Designing a minibinder for RecX

The target is the regulatory protein RecX from Methylophilaceae.

Target sequence: MRKATPSLRERALGYLTRREYSRQELHRKLLPYAGEEDLDGLLDEFSKRGWISDARYVDQMVHARKGKYGSLKVAHELRAQGVAEELVDKAVTEVRKEELETARNLWRKKFGAQPDSREEWAKQARFLQSRGFGMDTIKAVLRGEPDDE

Starting binder, our first baseline: GVSKATLKEIEESVEFIQAKLKQVKVIINRIKENPDDAKKKLEEIVRVLKHIKEQAKKLEKYVEKVIKNL

Co-folded model of the target and the binder:
Amino acid sequence: MRKATPSLRERALGYLTRREYSRQELHRKLLPYAGEEDLDGLLDEFSKRGWISDARYVDQMVHARKGKYGSLKVAHELRAQGVAEELVDKAVTEVRKEELETARNLWRKKFGAQPDSREEWAKQARFLQSRGFGMDTIKAVLRGEPDDE
Amino acid sequence: GVSKATLKEIEESVEFIQAKLKQVKVIINRIKENPDDAKKKLEEIVRVLKHIKEQAKKLEKYVEKVIKNL
């Protein structure tokens, strides 16, 4: 007799073979396979054993996103995965340490020239905003908004 | 002796460590496929290895406790 489908535990370990997961993200991934099994109990066990950790998930996320994204995008991603606000605030603080430098480097690679019109300014600002930089950072990179009209 | 439940717990901890070693191999393959950002991927390997070390230490302590209770 051969088992055709992996157990819930086997599926959980399979996900963790690929990367860190937040508790909520792993819960969401496993829910379709849980049936009547105690998924929360399994995740409590994994957490107690240190096999999952929202703190470690946050540390890995910050590491992966630093130099590429602003703190607003990191915060959004962490909240979407159920990370507690205390950990989100810690991540934001860490990313902000280099945020202006990151935004300048990305801007230099993508555009390399200061905007010469309100329309170009808005285009460049939207790009930086899409990468998760706040308006104060965007204004610092683009040296403020062009004069009205 | 040692109970079936205790041996199962040790085996599960070993299986988890094996899963994390496979994660290191996955990261190595990503470097081979795209060497851009290799430094960041190597730093990710270090983080996974630190996690493995922590789990190995926990398992060592657990097994030592099992021995003391024999």

Every structure and every effect on binding described here is a computational prediction, not a measurement.

Our first mutant carries E9T, S13D and Q23R, which together are predicted to disfavor complex formation. D13 turns a hydrogen bond with target R49 into a salt bridge, and T9 keeps a backbone bond there. But binder Q23, on the first helix, lay against target T17, R18 and R19, with a backbone bond to T17. Arginine retains only a bond to the R18 backbone, which may outweigh the new charge pair.

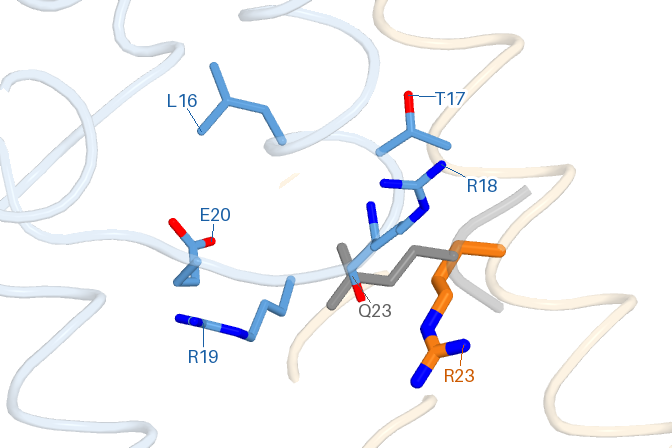
Q23R beside target T17, R18 and R19, with the old side chain gray, the new one orange and the target's residues blue. Throughout, dashed lines are the polar contacts of just the one model drawn; the description keeps to bonds found in a majority of the models.

Once A19G, K22R and H51Q are made, the modelled interaction is undermined. Binder H51, on the second helix, hydrogen bonds to target R56 and the backbone of G50. Glutamine still leans on R56, but trades both bonds for one to target E20. Meanwhile R22 loosens its contact with target T17, and glycine may destabilize the first helix.

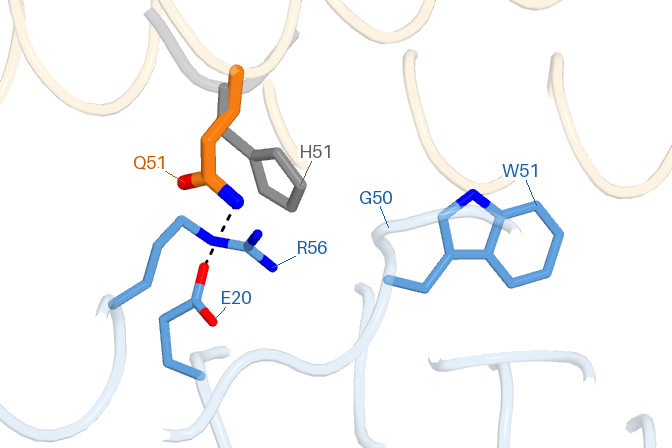
H51Q among target E20, G50, W51 and R56.

After Q23R and H51F, the binder is expected to bind more loosely. Phenylalanine rests against target W51 and R56, but its ring cannot make histidine's hydrogen bonds. R23 only grazes target T17 and R18, perhaps because a positive side chain is unwelcome beside the target's arginines.

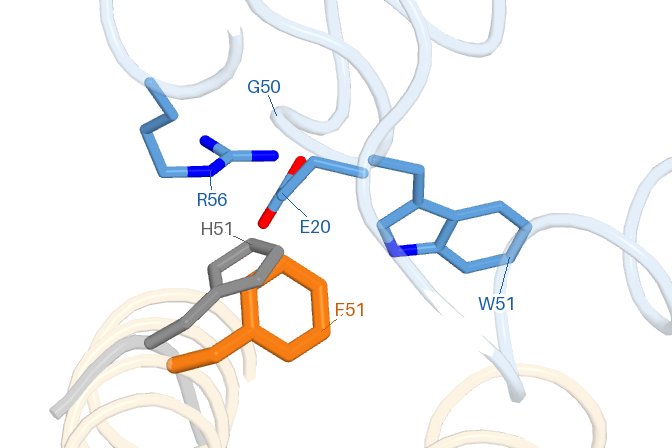
H51F with target G50, W51 and R56.

In our calculations, E43Q with E44R weakens binding. These glutamates on the binder's second helix lie against target H63 and Q60, respectively. Both contacts go, and R44 reaches the backbone of target R18 instead. Removing two negative charges and adding a positive one plausibly suits this basic surface poorly.

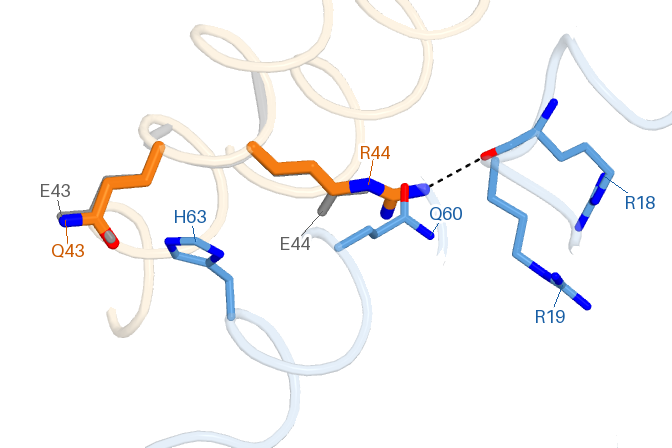
E44R and E43Q near target R18, Q60 and H63.

Relative to the baseline, K40E with K58Y is predicted to disfavor the complex. Binder K40 sits near target K68, a like charge, so glutamate looks attractive, and it does form a salt bridge. Yet it gives up hydrogen bonds to the backbone of target H63 and K66, which may matter more. Y58 also loses a faint contact with target R49 and G50.

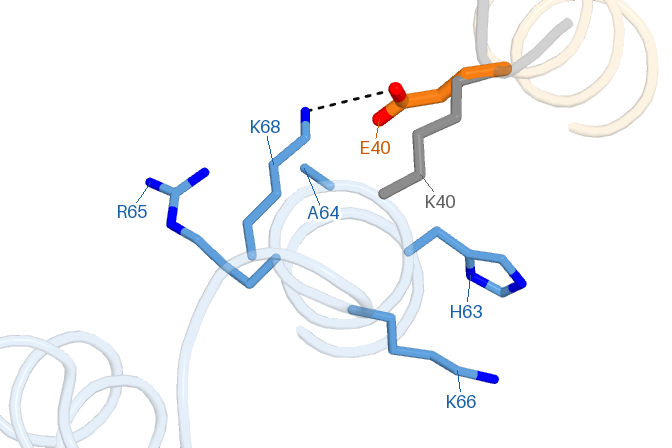
K40E beside target H63, K66 and K68.

With E9R, F16L and K22N in place, the predicted interaction is severely undermined. The mutant has no reliable placement on the target, so we can only reason from the baseline. There, binder F16 nestles against target L13 and W51, K22 rests on target T17, and E9 sits by target R49. A smaller hydrophobic group and a new positive charge could both hurt.

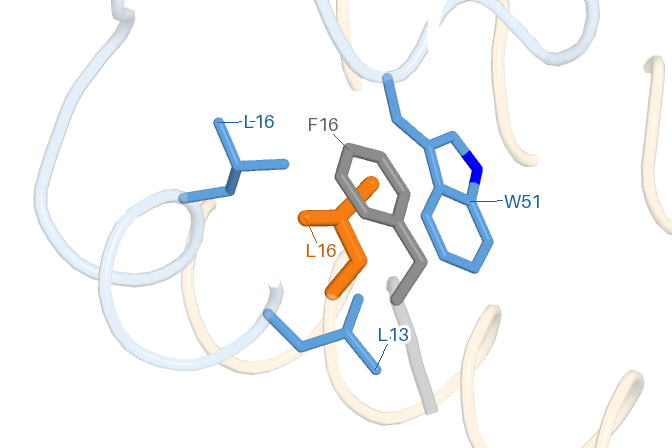
F16L with target L13, L16 and W51.

After A19S and R47M, the binder is expected to bind about as before. Serine, like alanine, only brushes the target. Methionine loses arginine's hydrogen bond to the backbone of target D59, but lies along D59, Q60 and H63, suggesting that a long side chain can do much of this job without a charge. We keep the starting design.

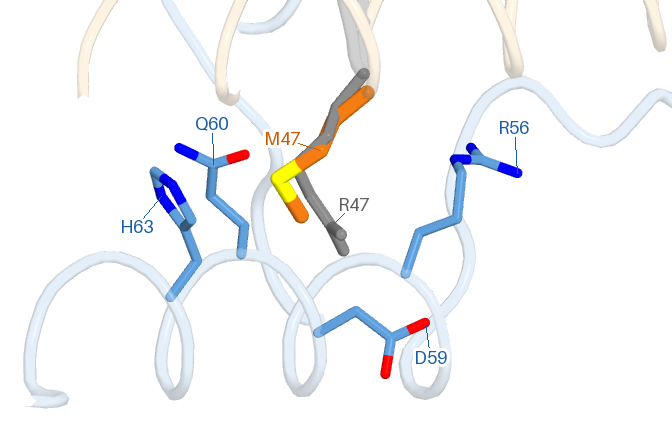
R47M against target D59, Q60 and H63.

Our calculations have A19L, K40R and E43Y weakening binding greatly. Leucine at binder position 19 gains contact with target L16 and T17, and R40 still bonds to the backbone of target H63 and K66, though it now presses against positive K68. Y43 loses target H63. These contacts do not fully explain so large a drop.

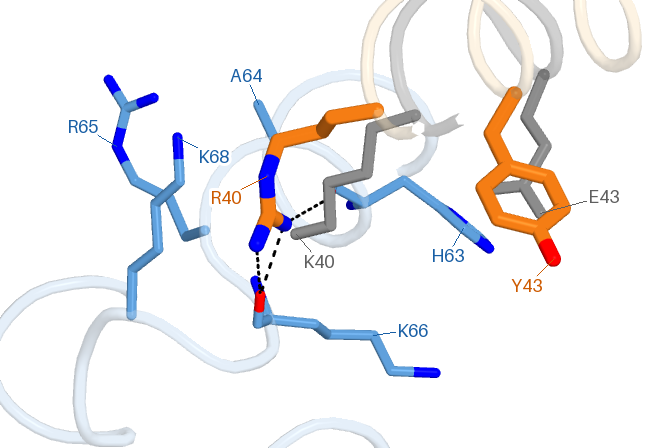
K40R and E43Y near target H63, K66 and K68.

Compared with the baseline, H51V, E60I and V66I are predicted to disfavor complex formation. Binder positions 60 and 66 make no lasting target contact before or after. Valine still touches target R56, but bonds to neither it nor G50. That is the visible loss, although the other edits could affect the binder's own fold.

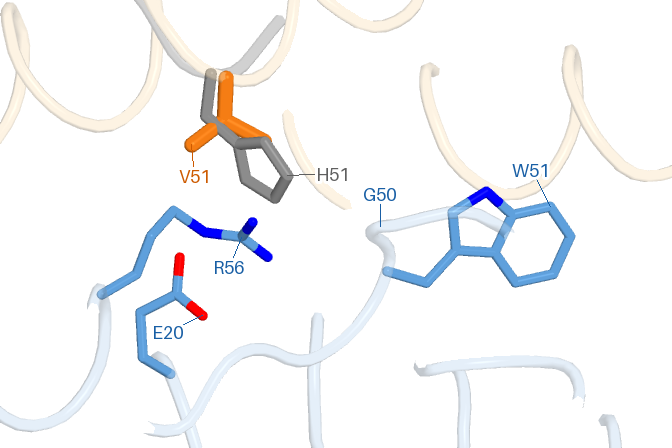
H51V with target G50 and R56.

Once A19M, Q23L and H51V are made, the modelled interaction suffers badly. Methionine spreads over target L13, L16 and T17, but binder F16 loses target L13 and binder K20 loses its salt bridge to target E20, so the long side chain may crowd its neighbors. The hydrogen bonds at binder positions 23 and 51 disappear as well.

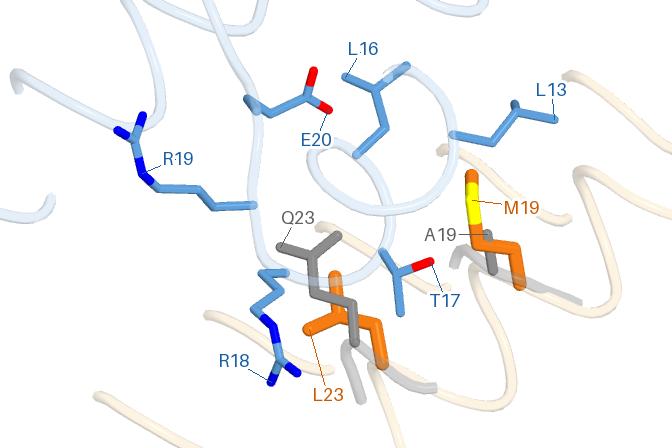
Q23L and A19M along target L13, L16, T17 and R18.

After Q23A and E43T, we predict looser binding. Threonine preserves the contact with target H63, while alanine just skims target T17. Even the backbone bond to T17 goes, although alanine has the same backbone atoms, which suggests that the side chain at binder position 23 helps hold the helix in place.

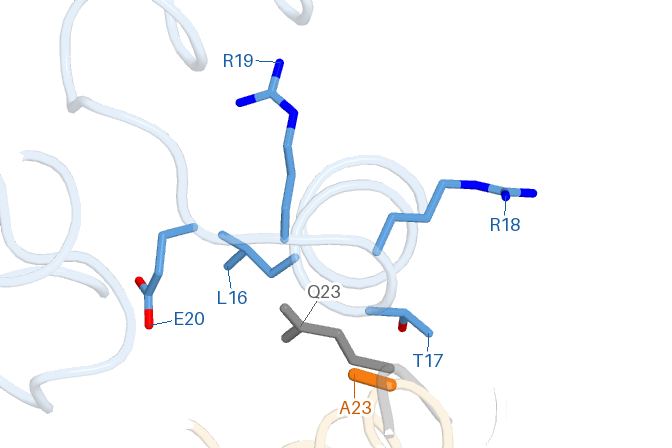
Q23A beside target T17, R18 and R19.

In the calculations, V26W with D37E strengthens binding. Binder V26, on the first helix, scarcely reached target T17 and R18. Tryptophan settles against R18, and a broad aromatic ring is a good partner for arginine. E37, in the binder's loop, loses the salt bridge to target K68, so tryptophan is the likelier source of the gain, though neither edit is tested alone. This mutant becomes the baseline.

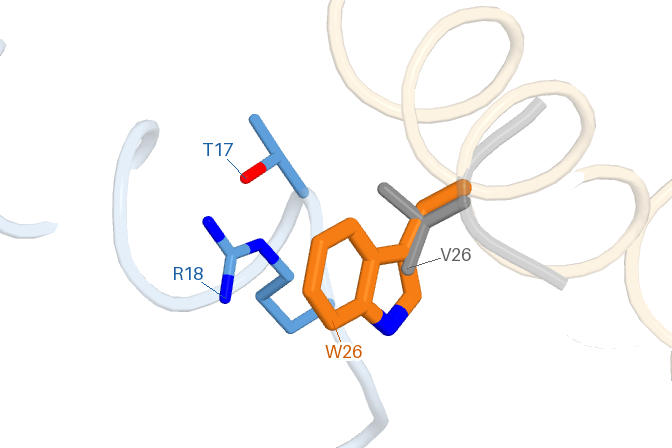
V26W with target T17 and R18.

Relative to this baseline, Q23V, W26E and R47H are predicted to strongly disfavor the complex. E26 makes no lasting contact, despite a charge that complements target R18. H47 no longer reaches target H63, and V23 touches target T17 without the backbone bond. Both helices thus lose footholds at once.

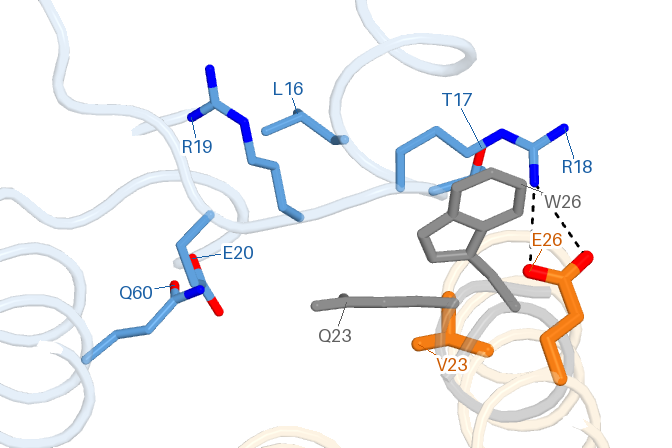
Q23V and W26E near target T17, R18 and R19.

Once K20Y, Q23Y and R47Q are made, the computed interaction is badly undermined, and no dependable bound arrangement emerges. In the baseline, binder K20 bonds to the backbone of target L16 and pairs with target E20. Tyrosine cannot supply that charge, two new rings may crowd this target loop, and glutamine shortens the reach toward target H63.

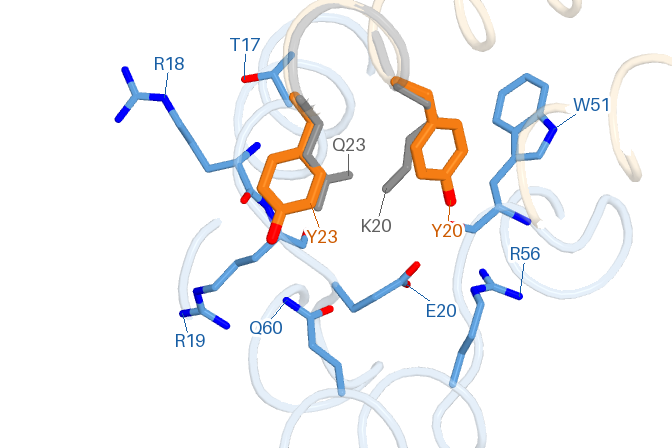
Q23Y and K20Y, laid onto the baseline's pose, with target T17, R18, R19 and E20.

After W26N and H51F, the binder is expected to bind less tightly. N26 exchanges the ring contact with target R18 for a hydrogen bond to the backbone of target T17. F51 again lacks histidine's bonds, and nearby binder Q55 loses its own to the backbone of target R49. Either edit could account for the decline.

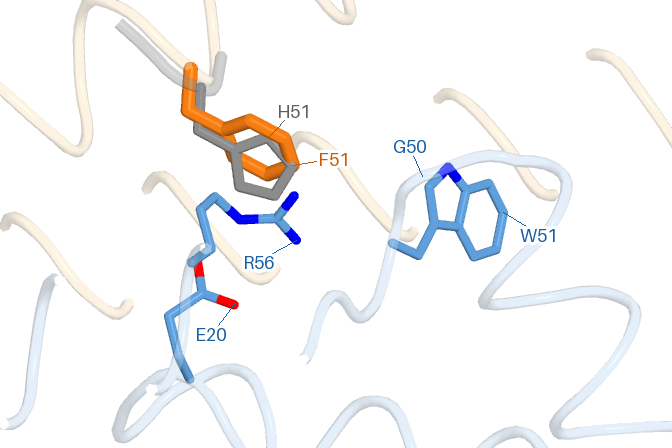
H51F beside target G50, W51 and R56.

Our calculations show weaker binding for E12A, F16M and R47M. Alanine removes binder E12's salt bridge to target R49, although binder E9 picks one up. M16 keeps target W51 but shifts from target L13 to L16. Since R47M appeared earlier in a mutant with little change, suspicion falls on the two first-helix edits.

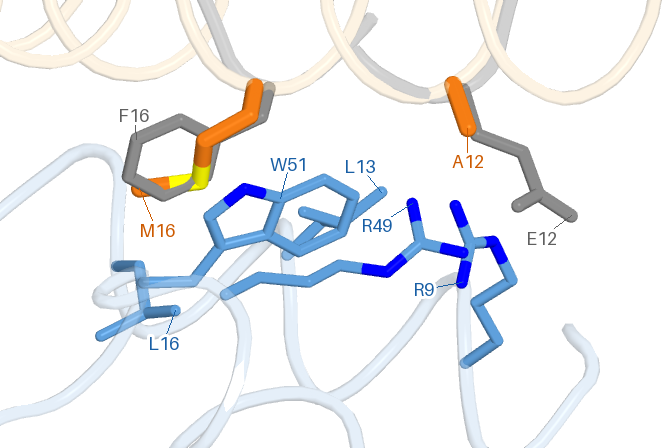
F16M and E12A among target R9, L13, L16, R49 and W51.

Against the baseline, A19D, K40E and E43M are predicted to disfavor complex formation sharply. Aspartate puts a charge beside target L13 and L16, a hydrophobic patch, and binder K20, K22 and Q23 each lose a contact. E40 again forfeits the bonds to the target backbone, this time without a salt bridge to K68. M43 keeps its contact with target H63.

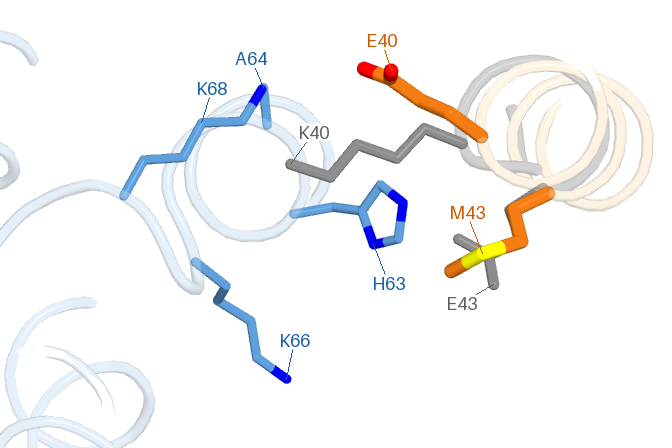
K40E and E43M near target H63, A64, K66 and K68.

Once A19V, K20R and Q23N are made, the modelled interaction is strengthened. Valine fits against target L13, L16 and T17, which alanine only brushed. R20 keeps lysine's bond to the target L16 backbone and its salt bridge to target E20, despite lying near target R56. The shorter N23 keeps the backbone bond to target T17 and adds hydrogen bonds to the backbone of T17 and R18. We cannot divide the credit, and all three edits enter the baseline.

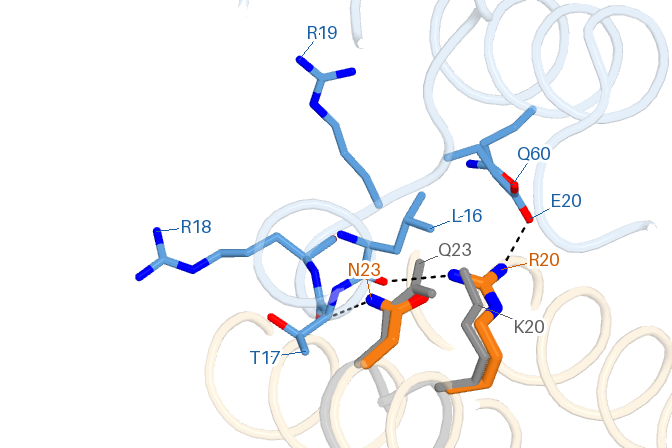
Q23N and K20R along target L16, T17, R18 and E20.

After N23R and Q55Y, we predict much looser binding. R23 gains a salt bridge to target E20 but loses all of asparagine's hydrogen bonds, and binder R20 loses the target L16 backbone. Y55 lies against target W51 and still bonds to it, but releases the backbone of target R49. The new contacts appear to be poor compensation for these backbone bonds.

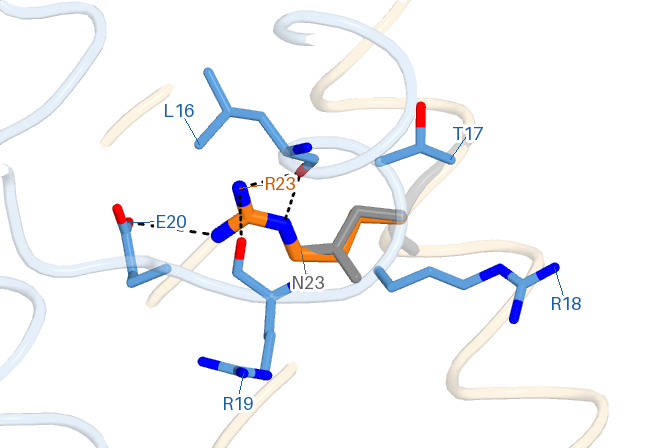
N23R beside target T17, R18, R19 and E20.

The best design overall therefore carries A19V, K20R, Q23N, V26W and D37E. It has a confidently modelled interface and is predicted to bind more tightly than the starting binder.

Final sequence: GVSKATLKEIEESVEFIQVRLKNVKWIINRIKENPDEAKKKLEEIVRVLKHIKEQAKKLEKYVEKVIKNL

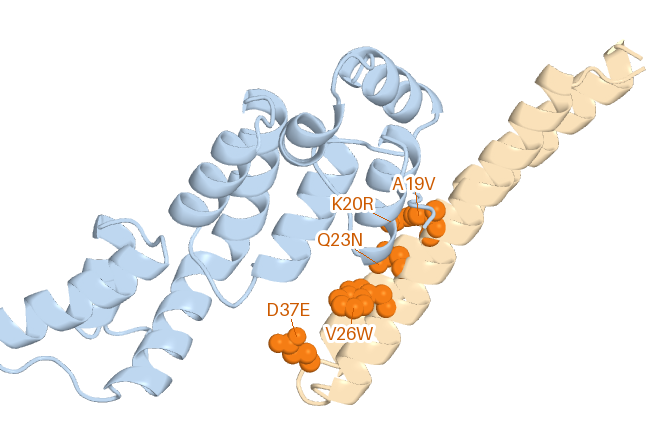
The final complex, with the target pale blue, the binder pale orange and the side chains that differ from the start as orange spheres.

So what does this target want? Because the edits come in groups, our reading of each position is an inference. On the binder's first helix, the predictions favor acidic residues at 9 and 12, near target R49, and phenylalanine at 16, against target L13 and W51. Position 19 seems to want a compact, uncharged side chain, with valine in the best design. Position 20 suits a positive charge for target E20, position 23 a small amide that bonds to the backbone of target T17 and R18, and position 26 tryptophan against target R18.

On the second helix, they favor lysine at 40 for the target backbone from H63 to K66, glutamates at 43 and 44 by target H63 and Q60, and a long side chain at 47 along target D59 and H63. Histidine at 51 and glutamine at 55 supply hydrogen bonds to the target around R49, G50, W51 and R56.

The predictions argue against long or charged side chains at binder position 19, arginine or hydrophobic residues at 23, glutamate at 40 and replacing histidine at 51. Above all, they discourage giving up hydrogen bonds to the target's backbone in exchange for a tempting salt bridge or extra bulk.